Mutating a minibinder against TraM

The target is the relaxosome protein TraM from Legionellaceae: MEITIDLGEDTIDSLNKISKIKGNAFSTAAAEMVSFGARIYLQSLEQSKEDSTTKLLLENSIRSNEILTELLHIVYDKNKSKIGAFDADTALALIERMVSNFRKGVS

The starting design is a three-helix minibinder of 94 residues: DKLLKKLAAVTDELAAGLKALKGDPNVDQGAILKILEKNLKLEKAVIDKLKAAVKDNPNAKKAKAILKDVEEVHLENSLIVAKNKEIMEAKAAS

The predicted pose of the binder on its target:
Amino acid sequence: MEITIDLGEDTIDSLNKISKIKGNAFSTAAAEMVSFGARIYLQSLEQSKEDSTTKLLLENSIRSNEILTELLHIVYDKNKSKIGAFDADTALALIERMVSNFRKGVS
Amino acid sequence: DKLLKKLAAVTDELAAGLKALKGDPNVDQGAILKILEKNLKLEKAVIDKLKAAVKDNPNAKKAKAILKDVEEVHLENSLIVAKNKEIMEAKAAS
Repeated sequence: MEITIDLGEDTIDSLNKISKIKGNAFSTAAAEMVSFGARIYLQSLEQSKEDSTTKLLLENSIRSNEILTELLHIVYDKNKSKIGAFDADTALALIERMVSNFRKGVS
Repeated sequence: DKLLKKLAAVTDELAAGLKALKGDPNVDQGAILKILEKNLKLEKAVIDKLKAAVKDNPNAKKAKAILKDVEEVHLENSLIVAKNKEIMEAKAAS
């Protein structure tokens, strides 16, 4: 499919250099650079969306962690000495050791 | 995006449950437990979806690094939920 585009003089100079380096026709070099640029730009947009979504998930997961931690403190206060662990801080310390041991075991 | 928004809404429900429990020790902990389990389920589902998405994108290095951190937080969240559930169920049994 043929299309017509206006190119700046500096862009035309660059494409002539690329054509000479590759040893191909100007139109072929131009088509390759347009395809490459379009692909890189679209990949950048998709990558940025994934990065942003993943960051929001991390933020929500940390917020959930803070809520769960505070809830654990409240629940222990209501059930003091009934569960076997002395308090919420002790339970949280054990949980952190379990996570750390899992990390070491995976490494 | 839709699943992440749903997860955030459930996390808001959990925060509301926490505030209610602070103000009234007789608040229904069974309802809070359901919210805890739903929150954990949704968090896992979003993690799994994002892991699949970044596996298909070799240029998603930043997202992959963040997901490693997310998985560590999710593990800790799972353990804290399990401990909260244990305590709440022990109270209900007594």

The site on TraM is mostly helical. Its hydrophobic side chains include L57, L58, I67, L68, L71, L72, V75, I95 and V99, interspersed with polar S61, S64 and N65 and charged R63, E70, E96 and R103.

All structures here are computed, and every statement about binding is a prediction from a modeled interface, not a measurement. Mutations are always in the binder, and each variant is compared with the best design so far, called the reference. The first reference is the starting design, which the calculation cannot place reliably on TraM.

V46E, in helix 2, is predicted to impair binding. It trades a small hydrophobic side chain for an acid, but neither design docks convincingly, so contacts cannot explain the result.

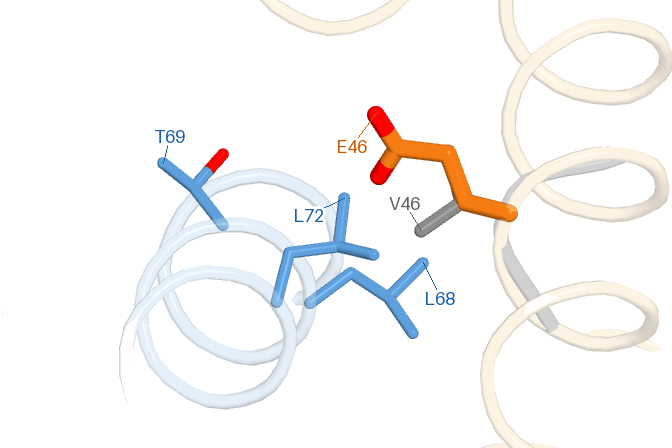
V46E with target L68, T69 and L72, the old binder laid onto the new pose; the old side chain is gray, the new one orange and target residues blue. These views use one predicted model apiece and draw its polar contacts as dashes; the text goes by what most predictions agree on, which may be fewer bonds.

L18I, in helix 1, leaves predicted binding about the same. The side chain now branches closer to the backbone, and the binder's placement remains uncertain.

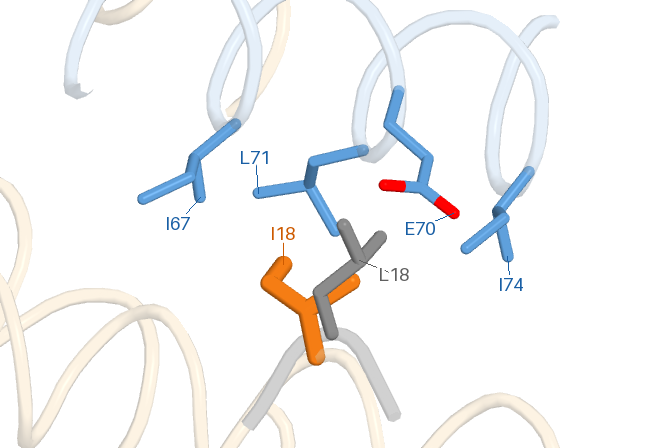
L18I with target I67, E70, L71 and I74.

D12E+E76A is computed to be neutral. Lengthening an acid in helix 1 while removing another from helix 3 yields no dependable interface.

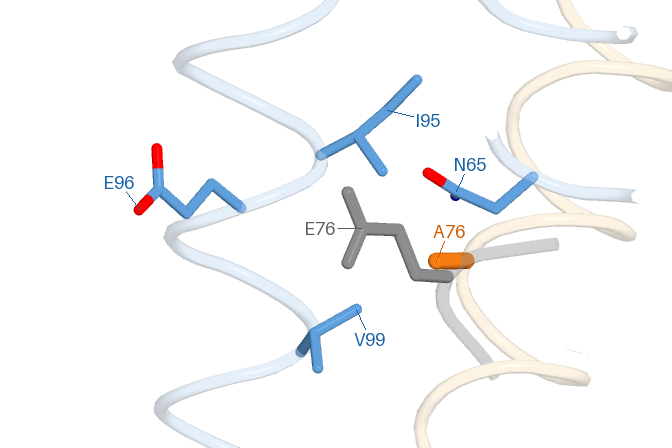
E76A with target N65, I95, E96 and V99.

V54H+V73H makes little difference to predicted binding. Larger, more polar histidines replace valines in helices 2 and 3, still without a clear binding mode.

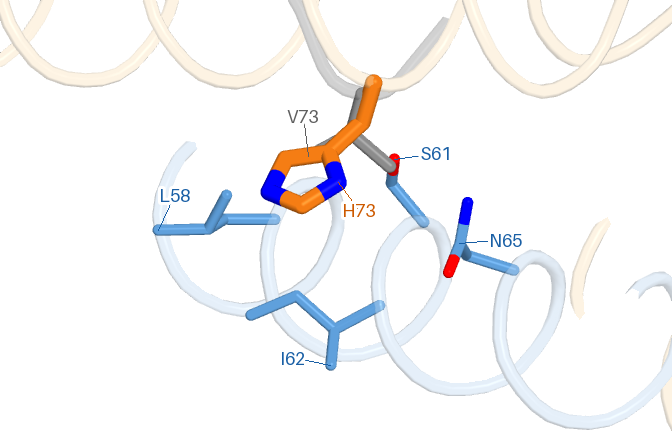
V73H with target L58, S61, I62 and N65.

L4V is neither favored nor disfavored by the calculation. Shortening this helix 1 side chain leaves the docking unresolved.

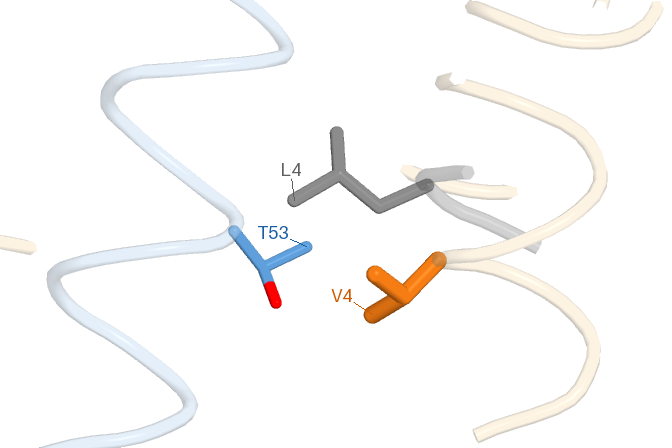
L4V with target T53, the old binder laid onto the new pose.

With L36A, predicted binding is much stronger. The binder now takes a well-defined position, in which A36 on helix 2 only grazes target L68. Since alanine contributes so little contact, the likely explanation is that leucine's bulk kept the helices from seating against TraM. This variant becomes the reference.

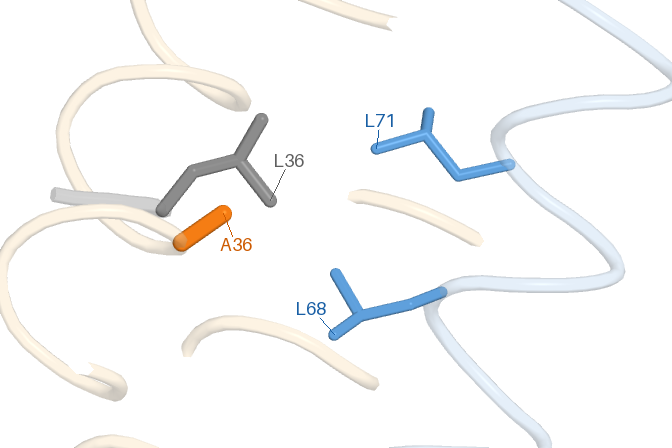
L36A with target L68 and L71.

V46E, now on top of L36A, is strongly disfavored by the calculation. Binder V46 rests against target L57, and with glutamate the complex loses its defined arrangement. A charge beside a leucine may be costly, at least in this sequence background.

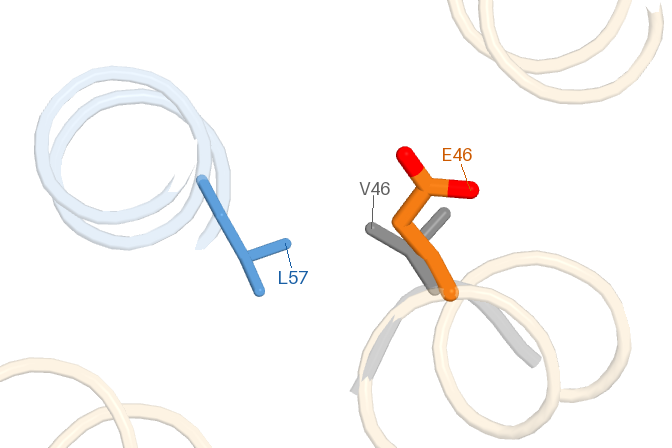
V46E with target L57, the variant laid onto the earlier design's pose.

D12A+M88L has no clear effect on predicted binding. Alanine gives up the salt bridge from helix 1 to target R63, while leucine in helix 3 preserves methionine's contact with target V75. The bridge may be dispensable, although the two mutations could also offset each other.

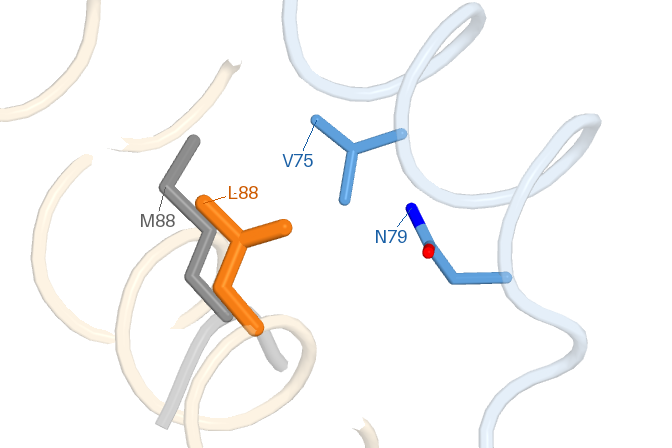
M88L with target V75 and N79.

A53V+L67E is predicted to bind far more weakly. In the reference, A53 on helix 2 brushes target E50 and L67 on helix 3 lies against target T54; the variant cannot be placed reliably. Burying an acid where leucine sat is a plausible cause, but valine's added bulk cannot be ruled out.

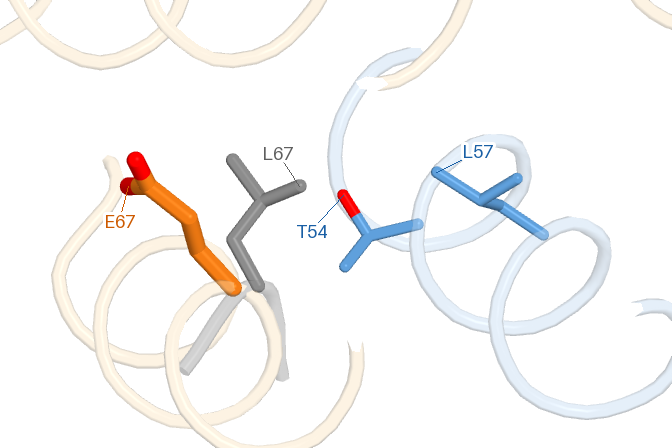
L67E with target T54 and L57.

E76K+K83I, both in helix 3, is predicted to improve binding. Binder E76 sat near a like charge, target E96, whereas lysine forms a salt bridge with it and lies along target I95 and V99. Binder K83 touched target L72 and A91; isoleucine nestles among target L72, Y76, I83 and I95, a better match for a hydrophobic side chain.

Elsewhere, binder E86 gains a hydrogen bond to the backbone of target K82, and binder P25 loses one to target K78. Both mutations make chemical sense, but their contributions cannot be separated. They join L36A in the reference.

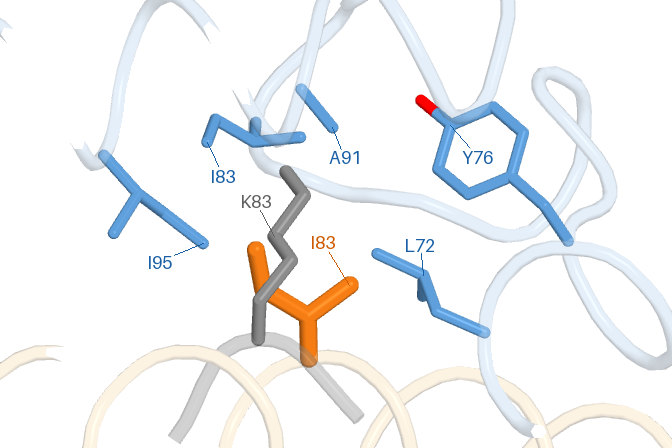
K83I with target L72, Y76, I83, A91 and I95.

V46E+M88I is computed to be favorable. Binder E46 touches target L57 just as valine did, and I88 keeps target V75 while giving up methionine's contact with target L71. Other contacts appear: binder E43 meets target S61, binder D69 meets target L58, and binder N84 hydrogen-bonds to the backbone of target L68. Binder K62 also no longer sits near the like charge of target K55.

The gain may therefore come from a subtle reseating of the binder. Glutamate at position 46, disfavored alone in earlier backgrounds, is accommodated here, though that does not show it helps. Both mutations are carried into the reference.

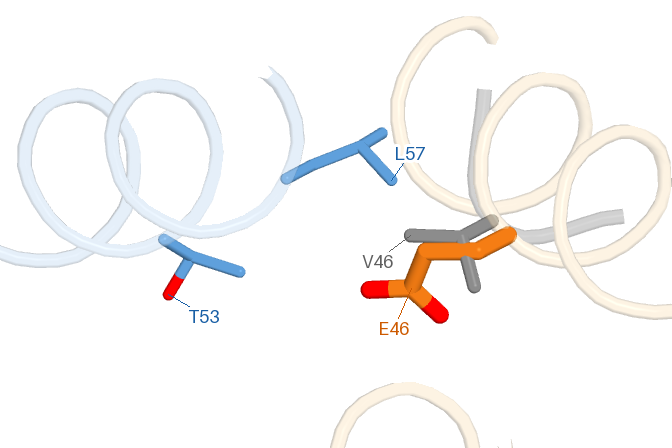
V46E with target T53 and L57.

With I66W+K91V, predicted binding is essentially unchanged. On helix 3, tryptophan retains isoleucine's contacts with target T54, K55 and L58 and adds target D51. Valine still touches target K80 but loses lysine's hydrogen bond to the backbone of target V75. The changes may cancel, or both may matter little.

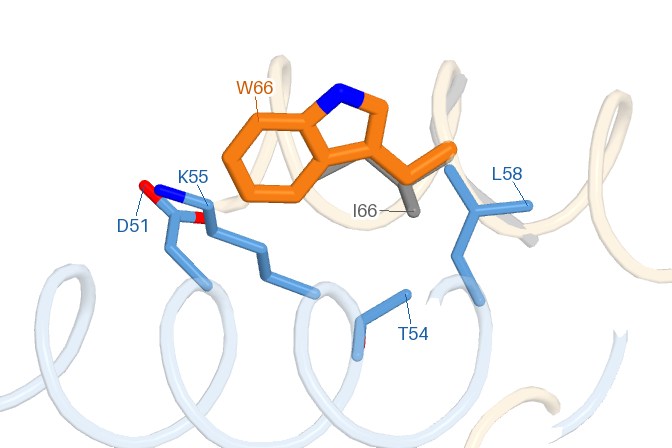
I66W with target D51, T54, K55 and L58.

N77L+I87A, also in helix 3, is predicted to bind more weakly. Binder N77 hydrogen-bonds to the backbone of target S61 and N65 and to the latter's side chain. Leucine fits against target S64, N65 and L68 but cannot supply those bonds. Binder I87 spans target V75, Y76, K80 and S81, of which alanine reaches only V75. Either loss could account for the result.

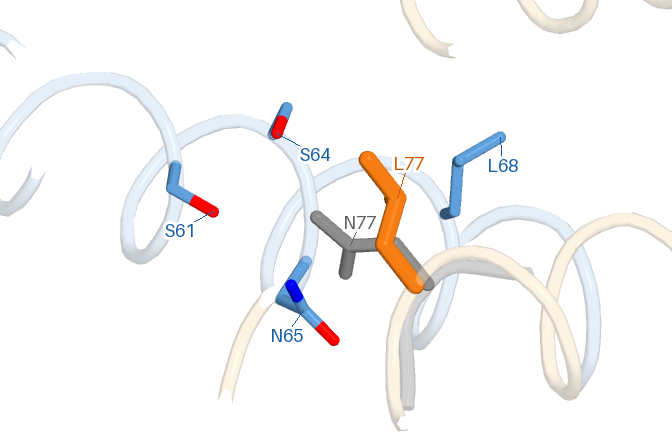
N77L with target S61, S64, N65 and L68.

I87Y is computed to be highly unfavorable. Tyrosine keeps isoleucine's partners, adds target L72 and D77, and hydrogen-bonds to target S81. However, binder I83 loses touch with target Y76 and I83, and binder K91 loses its bond to the backbone of target V75. The ring seems to make its own contacts at the expense of its neighbors' fit.

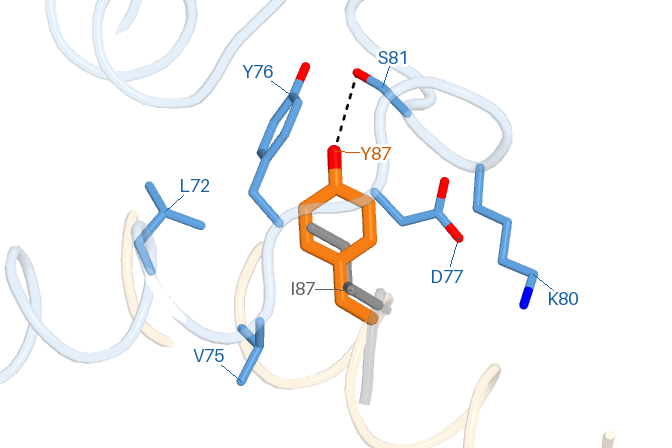
I87Y with target L72, V75, Y76, D77, K80 and S81.

A15S+K76H comes out about level with the reference in the calculation. On helix 1, alanine's packing against target I67 gives way to glancing contacts with target R63 and I67. Histidine replaces the salt bridge to target E96 with a hydrogen bond, keeping target V99 but losing I95. This suggests that position 76 can do without a full positive charge.

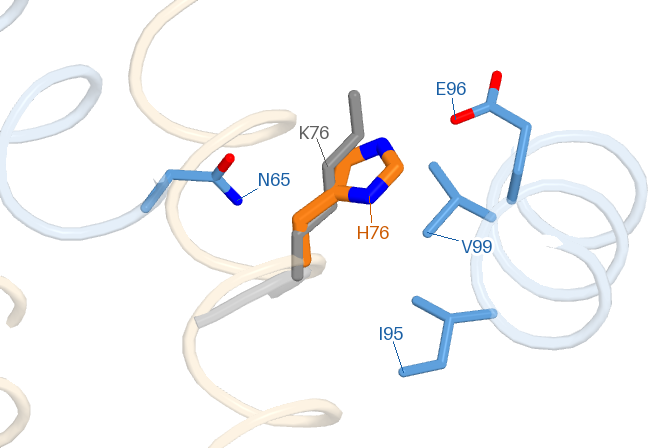
K76H with target N65, I95, E96 and V99.

L50Q, in helix 2, is predicted to be neutral. Leucine contacts target T53, T54 and L57; glutamine keeps the last two and hydrogen-bonds to the backbone of the first, while binder D69 slips off target L58. The new bond may compensate for lost packing.

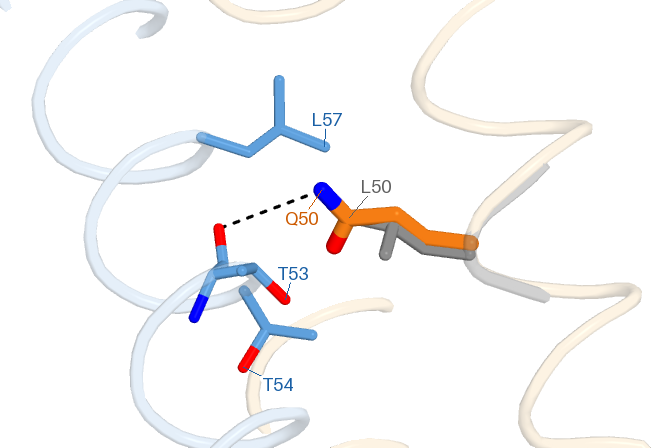
L50Q with target T53, T54 and L57.

V70L, in helix 3, leaves predicted binding about where it was. Both side chains rest on target L57 and L58, so the extra carbon finds no new partner. Meanwhile binder A63 loses contact with target E50, and binder I83 with target Y76. The reference stands.

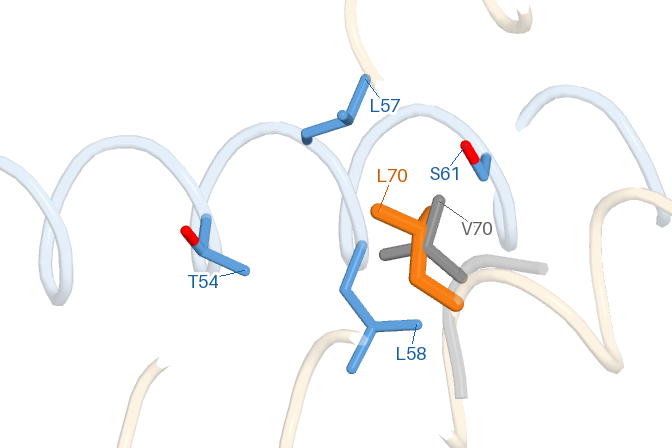
V70L with target T54, L57, L58 and S61.

The best design overall is L36A+V46E+E76K+K83I+M88I, predicted to bind far more tightly than the start: DKLLKKLAAVTDELAAGLKALKGDPNVDQGAILKIAEKNLKLEKAEIDKLKAAVKDNPNAKKAKAILKDVEEVHLKNSLIVAINKEIIEAKAAS

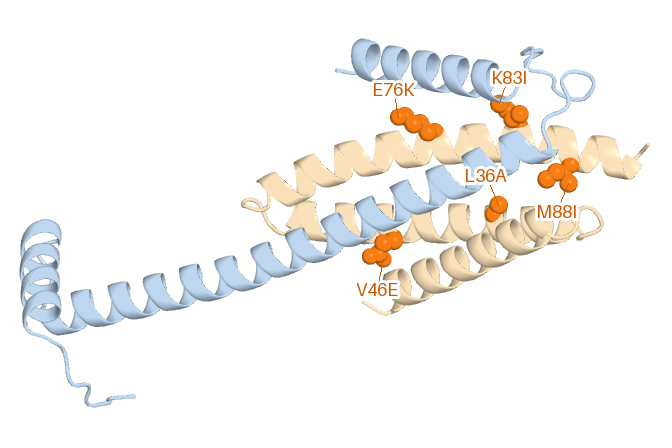
The final complex, with the target pale blue, the binder pale orange and side chains that differ from the start as orange spheres.

The predictions favor a binder that covers TraM's hydrophobic surface with moderately sized aliphatic side chains. Helix 3 carries much of the interface: binder I66, L67 and V70 cover the region around target T54 and L58, while binder I80, I83, I87 and I88 cover that around target L72, V75 and Y76. From helix 1, binder L14 and L18 meet target I67. Binder position 36 is best kept small, the clearest gain from a single mutation.

Polar partners complete the modeled fit. The favored designs offer target E96 a lysine or histidine at binder position 76 and retain the hydrogen bonds of binder N77 and N84. Binder positions 12, 50, 66 and 70 appear tolerant, while an acid at 46 depends on the surrounding sequence. The calculations argue against leucine at 36, tyrosine at 87, and the pairs A53V+L67E and N77L+I87A. Above all, they favor side chains that leave their neighbors room to reach the target.